A site that mixes exposed hydrocarbon with charged side chains asks a binder to cover the former without stranding the latter away from water. The site considered here, formed by helices and neighbouring strands, belongs to an RNA 2'-phosphotransferase from unclassified Caudoviricetes, and the binder was a nanobody. All structures and binding outcomes were computed by a model, and none was measured in an assay.

Target sequence: MKLYHATDFDNLGKILAEGLKPSAGVIYLAESYEKALAFLSLRNVDTIVVLELEVDIEKCTESFDHNEKMFCSLFHFDTCRAWTYDKTIEVDDIDFSKARKYDRK

Starting nanobody: QVQLVETGGGLVQAGGSLRLSCATSGFAVRGNIVGWYRQAPGKERELVASITSSGSLRYADSVKGRFTISRDNAKNTISLEMNSLKPDDTAVYYCNIIIREEPVQVNWGQGTQVTVSS

Here is the predicted structure of the unmutated complex.
């Protein structure tokens, strides 16, 4: 299943070196590029990159840590679901040609 | 076309020094993520040192205090000064750039061999 992770552009060097590692035990994953972007767009990050990841949804846990109603209202989403993944996603499983860039205006 | 060419590799005695250089063309080094990686036989490629788009430096723990990464934006070059070399530093060293574009571009050089004899 394709899920999406937003990160600071400047983290890509570490991701290329080590893979995408859990932070505080988990990696947060979203339903789409736009929804992953929304989770990070409220932070003070100049350039956001959203990675498309192929993950086994059976190994993920749905997360309710975020304020879904707030995100849906603010970004005009019907849903804004998230999952956690508790293992490293190795560099060979990351296709950087599918990564989308978003510059803060 | 984006091109990265490493020079400065070779054979050196333990405790010696080398300076690697990476000539880049087809893009500016400023505003991108640049780095040096290495791969020893039978091992995975690992980060040695990098410079983020904001200018922050990162080093592998195994090279801190011995290696220095730098960039020259005017010459479009990335350098790695390697001091106090150890046999464990023996590897092929690769220059890398992550280009801030849509889509994100990851480009590698061909590599230069560094061999440290005891």

Residues are numbered sequentially along each chain, not by an antibody convention. In the starting model, the binder's CDR1 and CDR2 met target Phe9 and Asp10, and its framework lay against target Leu16 and Ala17. CDR3 reached from the same helix to the strand bearing target Arg100 and Lys101. Each step applied one edit to the working design, the best obtained up to that point.

The first step, E101N, replaced a CDR3 glutamate that only grazed target Lys101. Engineered into the working design, it roughly preserved predicted binding, although the model could not place the variant with confidence. The charge may have contributed little, and the edit was not kept.

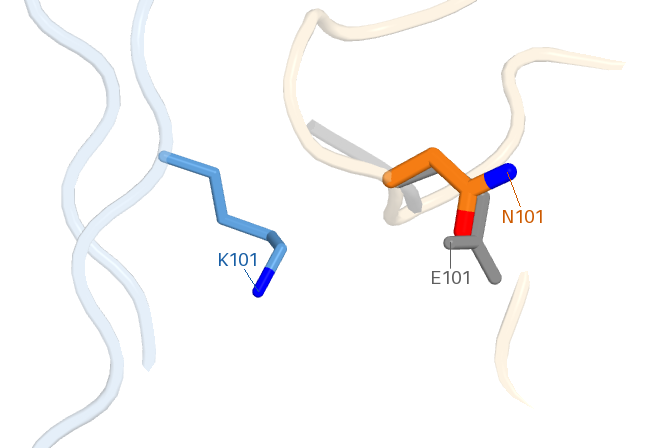
E101N beside target Lys101, with the old side chain in gray, the new one in orange and target residues in blue. Dashes in these pictures mark polar contacts in a single prediction; some don't hold up in repeat predictions, and the text doesn't count them.

P103V replaced a CDR3 proline that rested on target Ser97. Relative to the working design, the variant was predicted to be a poorer binder. No reliable pose emerged, but proline restricts the backbone, and valine may have left the loop too flexible.

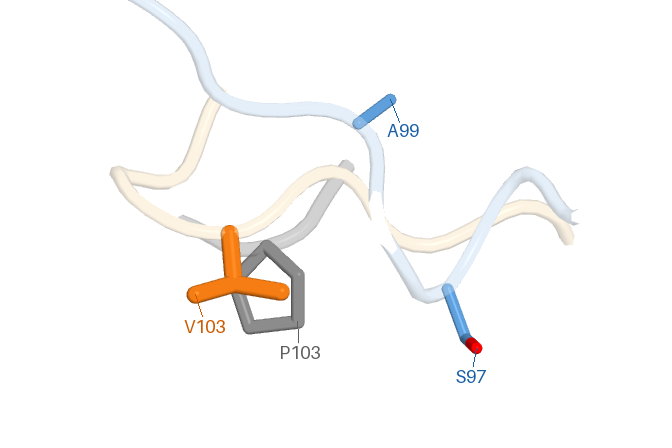
P103V with target Ser97 and Ala99.

N96R altered a CDR3 asparagine in marginal contact with target Leu16. The prediction classed the edit as affinity-reducing, and the binding geometry was uncertain. So slight a contact does not explain the loss, though asparagine may have suited the base of the loop better than a larger residue.

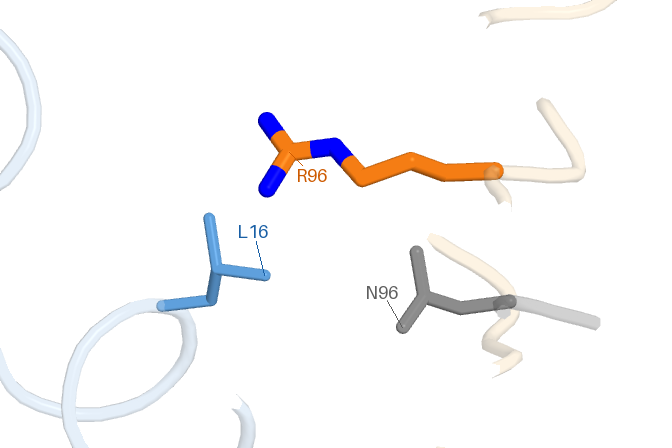
N96R near target Leu16.

S54G removed a CDR2 hydroxyl from a residue hydrogen-bonded to target Asp10. The computed outcome was a loss of binding. Without a dependable structure, the simplest inference was that the carboxylate had lost a donor or that glycine had loosened the turn.

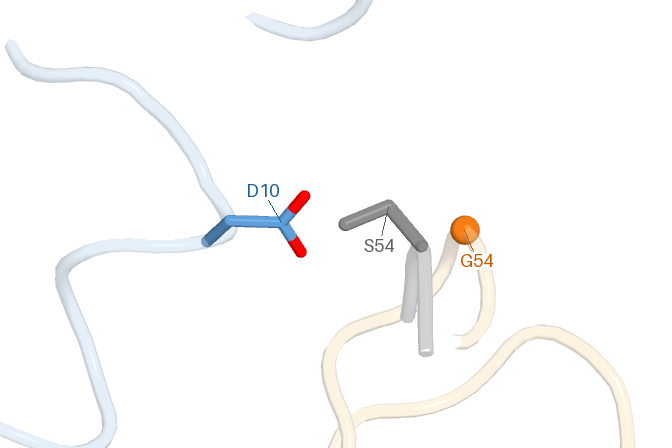
S54G beside target Asp10.

T52R replaced a CDR2 threonine that also lay against target Asp10. Owing to this edit, the modelled interaction was undermined, and the complex was poorly defined. Arginine can pair with aspartate, but it was perhaps too long for a position already touching that residue.

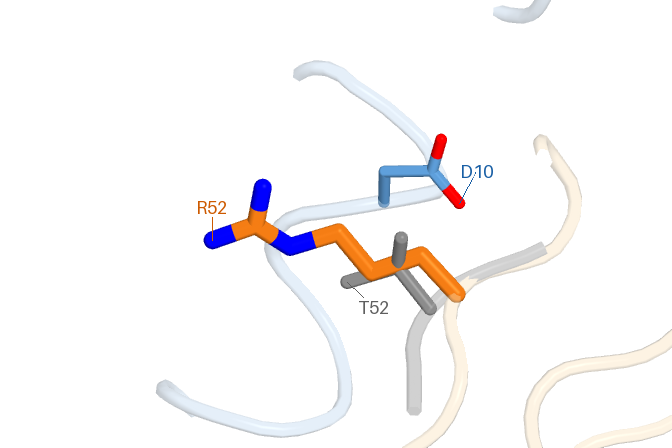
T52R beside target Asp10.

E102D shortened, by one methylene, a CDR3 glutamate that lay against target Arg100 and hydrogen-bonded to the backbone of target Lys101. Computationally, the variant bound far more favorably than the working design. Asp102 kept both interactions and also packed against Lys101, while binder Val104 gained a backbone-to-backbone hydrogen bond with target Ala99. The shorter acid probably let the loop settle closer to the target strand. The edit was carried into the working design.

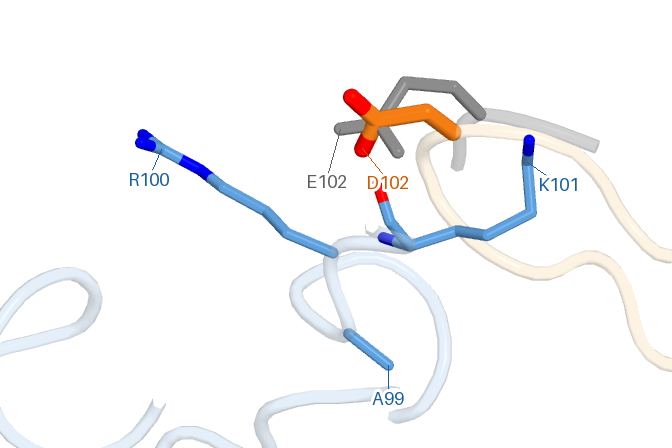
E102D with target Ala99, Arg100 and Lys101.

I98F enlarged a CDR3 isoleucine that sat against target Phe9, Leu12 and Leu16. Introduced into the working design, it greatly loosened predicted binding, and no trustworthy pose was found. The position remained hydrophobic, so the difficulty was probably shape, with a rigid ring fitting badly against the helix.

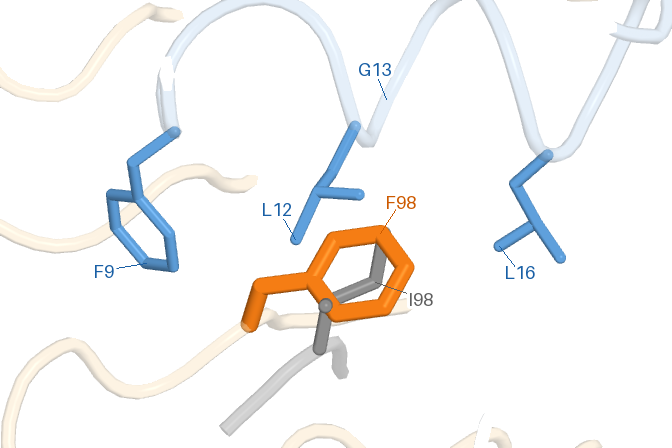
I98F among target Phe9, Leu12, Gly13 and Leu16.

D102Y replaced the new aspartate, which touched target Arg100 and Lys101 and hydrogen-bonded to the latter's backbone. The variant was predicted to be a much poorer binder than the working design, and could not be positioned reliably. Both acids had been favored here, suggesting that a bulky, neutral ring suited this basic stretch poorly.

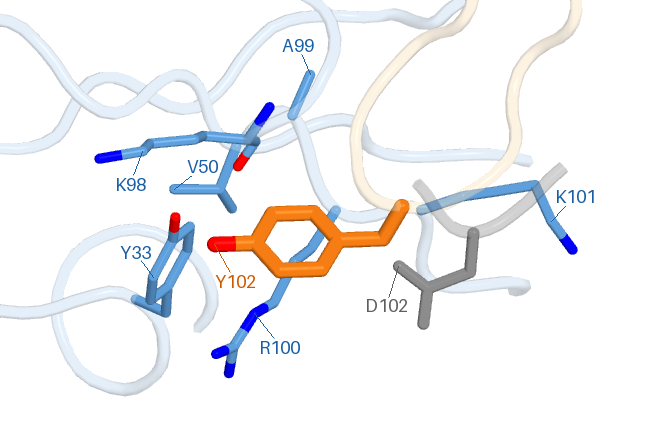
D102Y laid onto the earlier design's pose, with target Tyr33, Val50, Lys98, Ala99, Arg100 and Lys101.

R100W changed the binder's own Arg100, in CDR3, which touched target Phe9, Thr47 and Lys101 and hydrogen-bonded to Thr47. By prediction, the edit was affinity-reducing. Tryptophan spread further, onto target Ile48, Val49, Tyr102 and Asp103, and its backbone bonded to target Lys101, but the hydrogen bond to Thr47 disappeared. Binder Ser54 and Asp102 also lost hydrogen bonds, to target Asp10 and Lys101 respectively, and binder Leu47 left target Ala17. The added surface apparently did not compensate for disturbing the rest of the interface.

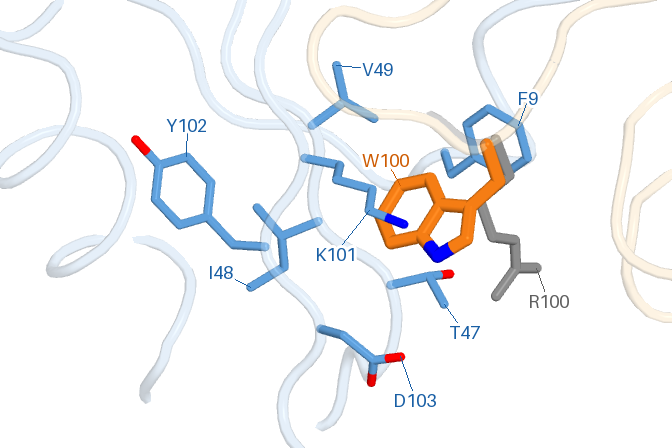
R100W with target Phe9, Thr47, Ile48, Val49, Lys101, Tyr102 and Asp103.

S53Y replaced a CDR2 serine that touched target Phe9 and hydrogen-bonded to target Asp10 through both backbone and side chain. The result was a predicted loss of binding. Tyrosine kept the Phe9 contact and the backbone bond but not the side-chain bond. Although binder Val104 reached Phe9, binder Tyr37 and Leu47 lost their packing on target Leu16 and Ala17, and binder Arg100 approached the like-charged target Lys101. The ring may have shifted the binder while holding its hydroxyl too far out for Asp10.

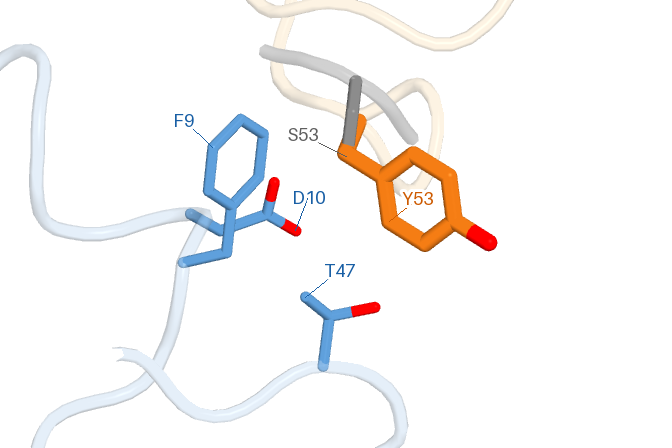
S53Y with target Phe9, Asp10 and Thr47.

S53F exchanged the same serine, the neighbour of target Phe9 and Asp10, for phenylalanine. With this edit, the computed interaction was severely undermined, and the pose was unresolved. Phenylalanine offered the carboxylate no side-chain donor, though the contacts do not show why it fared worse than tyrosine.

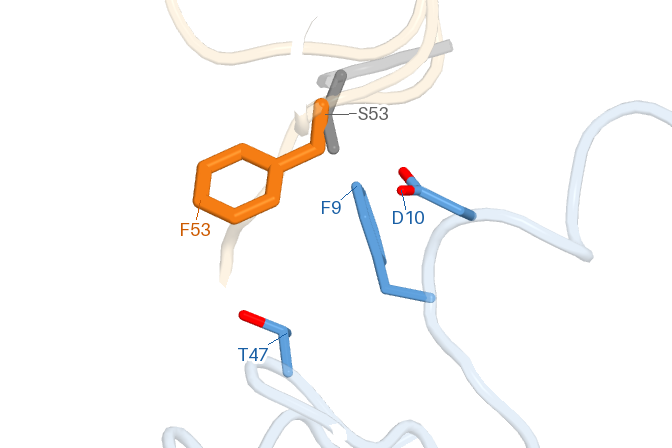
S53F with target Phe9, Asp10 and Thr47.

S53G removed that serine's side chain from its place beside target Phe9 and Asp10. In the model, the variant bound far less favorably than the working design and had no well-defined placement. Excess bulk therefore could not account for every loss here, and the missing short-reach hydroxyl was a likely common cause.

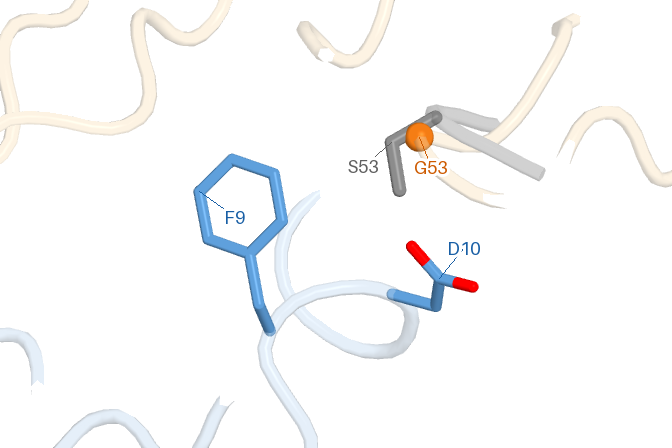
S53G with target Phe9 and Asp10.

I98V trimmed a carbon from the isoleucine lying against target Phe9, Leu12 and Leu16. Built into the working design, it sharply loosened predicted binding and left the pose in doubt. Taken with I98F, this suggested a close fit that valine underfilled and phenylalanine crowded.

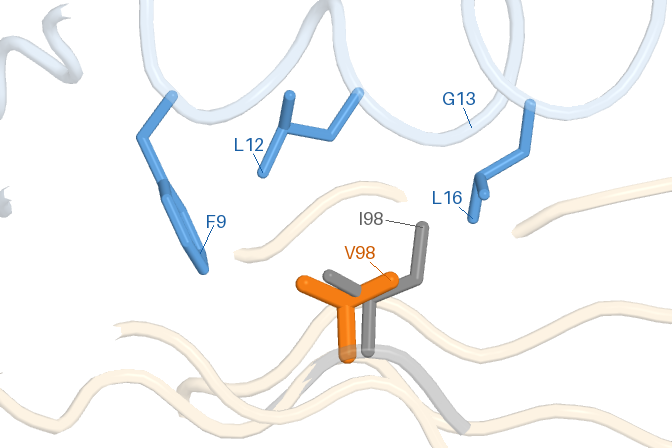
I98V among target Phe9, Leu12, Gly13 and Leu16.

I33G stripped the side chain from a CDR1 isoleucine that contacted target Phe9 and Asp10. Compared with the working design, the variant was expected to be a far poorer binder. The model gave no credible arrangement, but glycine presumably uncovered part of the aromatic ring and may have weakened the binder's local structure.

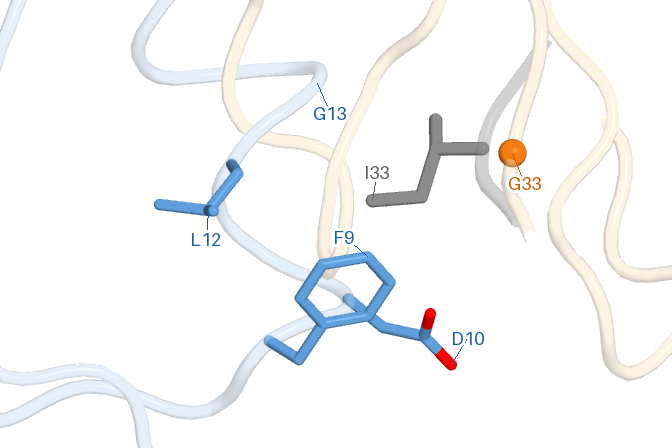
I33G laid onto the earlier design's pose, with target Phe9, Asp10, Leu12 and Gly13.

N96L returned to the asparagine that brushed target Leu16. The edit was computed to be strongly affinity-reducing, again without a reliable pose. Neither a charged nor a hydrophobic replacement had been tolerated, which hinted that asparagine supported CDR3 in a way its contact with the target did not reveal.

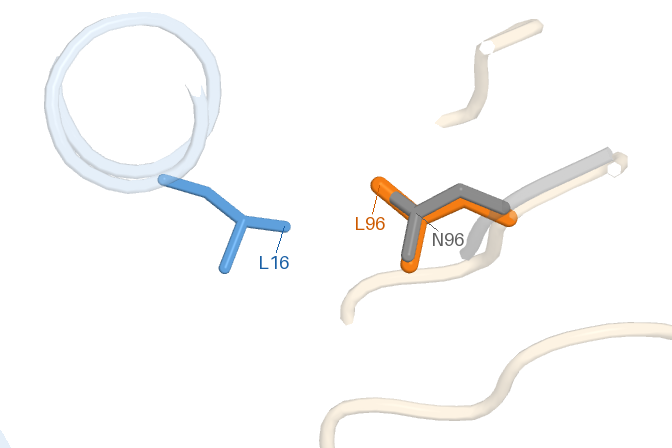
N96L near target Leu16.

S53T added a methyl group to the serine that touched target Phe9 and hydrogen-bonded to Asp10. The predicted outcome was a gain in binding. Threonine retained the Phe9 contact and both backbone and side-chain bonds, and added packing against Asp10, while binder Val104 reached Phe9. Alone among the replacements tried here, it kept the hydroxyl close to the backbone, and its methyl probably improved the fit. The edit was retained.

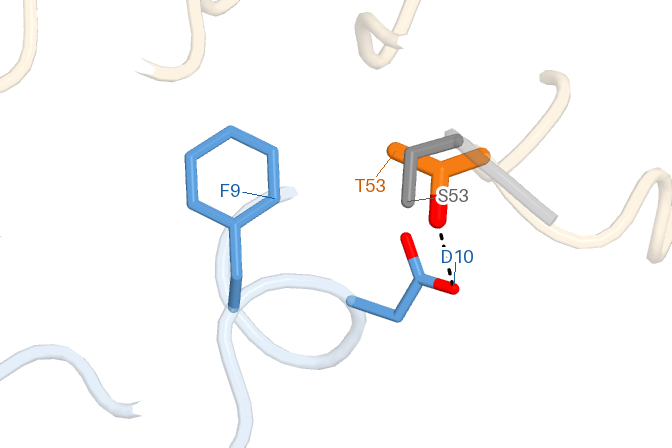
S53T with target Phe9 and Asp10.

The best design overall carried S53T/E102D. It was predicted to bind far better than the starting nanobody, with moderate confidence in its interface. In this model, binder Asp102 formed a salt bridge with target Arg100, and binder Arg58 formed one with target Glu18 while lying near the like-charged target Lys14.

Final nanobody: QVQLVETGGGLVQAGGSLRLSCATSGFAVRGNIVGWYRQAPGKERELVASITTSGSLRYADSVKGRFTISRDNAKNTISLEMNSLKPDDTAVYYCNIIIREDPVQVNWGQGTQVTVSS

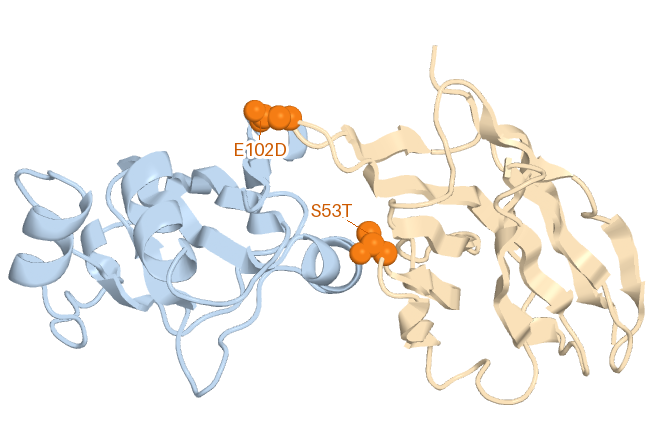
The final complex, with the target in pale blue, the binder in pale orange and the side chains that differ from the start as orange spheres.

The predictions favored a binder that covered target Phe9, Leu12 and Leu16 with closely fitted aliphatic side chains, notably isoleucine at binder position 98, with Ile33 also on Phe9. Binder Val104, Val106, Tyr37, Leu47 and Trp108 extended the hydrophobic contact but were not varied. Around target Asp10, small hydroxyl-bearing residues were preferred, with threonine at binder positions 52 and 53 and serine at 54. The basic target strand was best met by a short acid at binder position 102, and target Thr47 by the hydrogen-bonding binder Arg100. Binder Asn96 and Pro103 were better left unchanged despite their limited contact. The predictions disfavored aromatic rings at binder positions 53, 98, 100 and 102, arginine at 52, valine at 98, and glycine at 33, 53 and 54.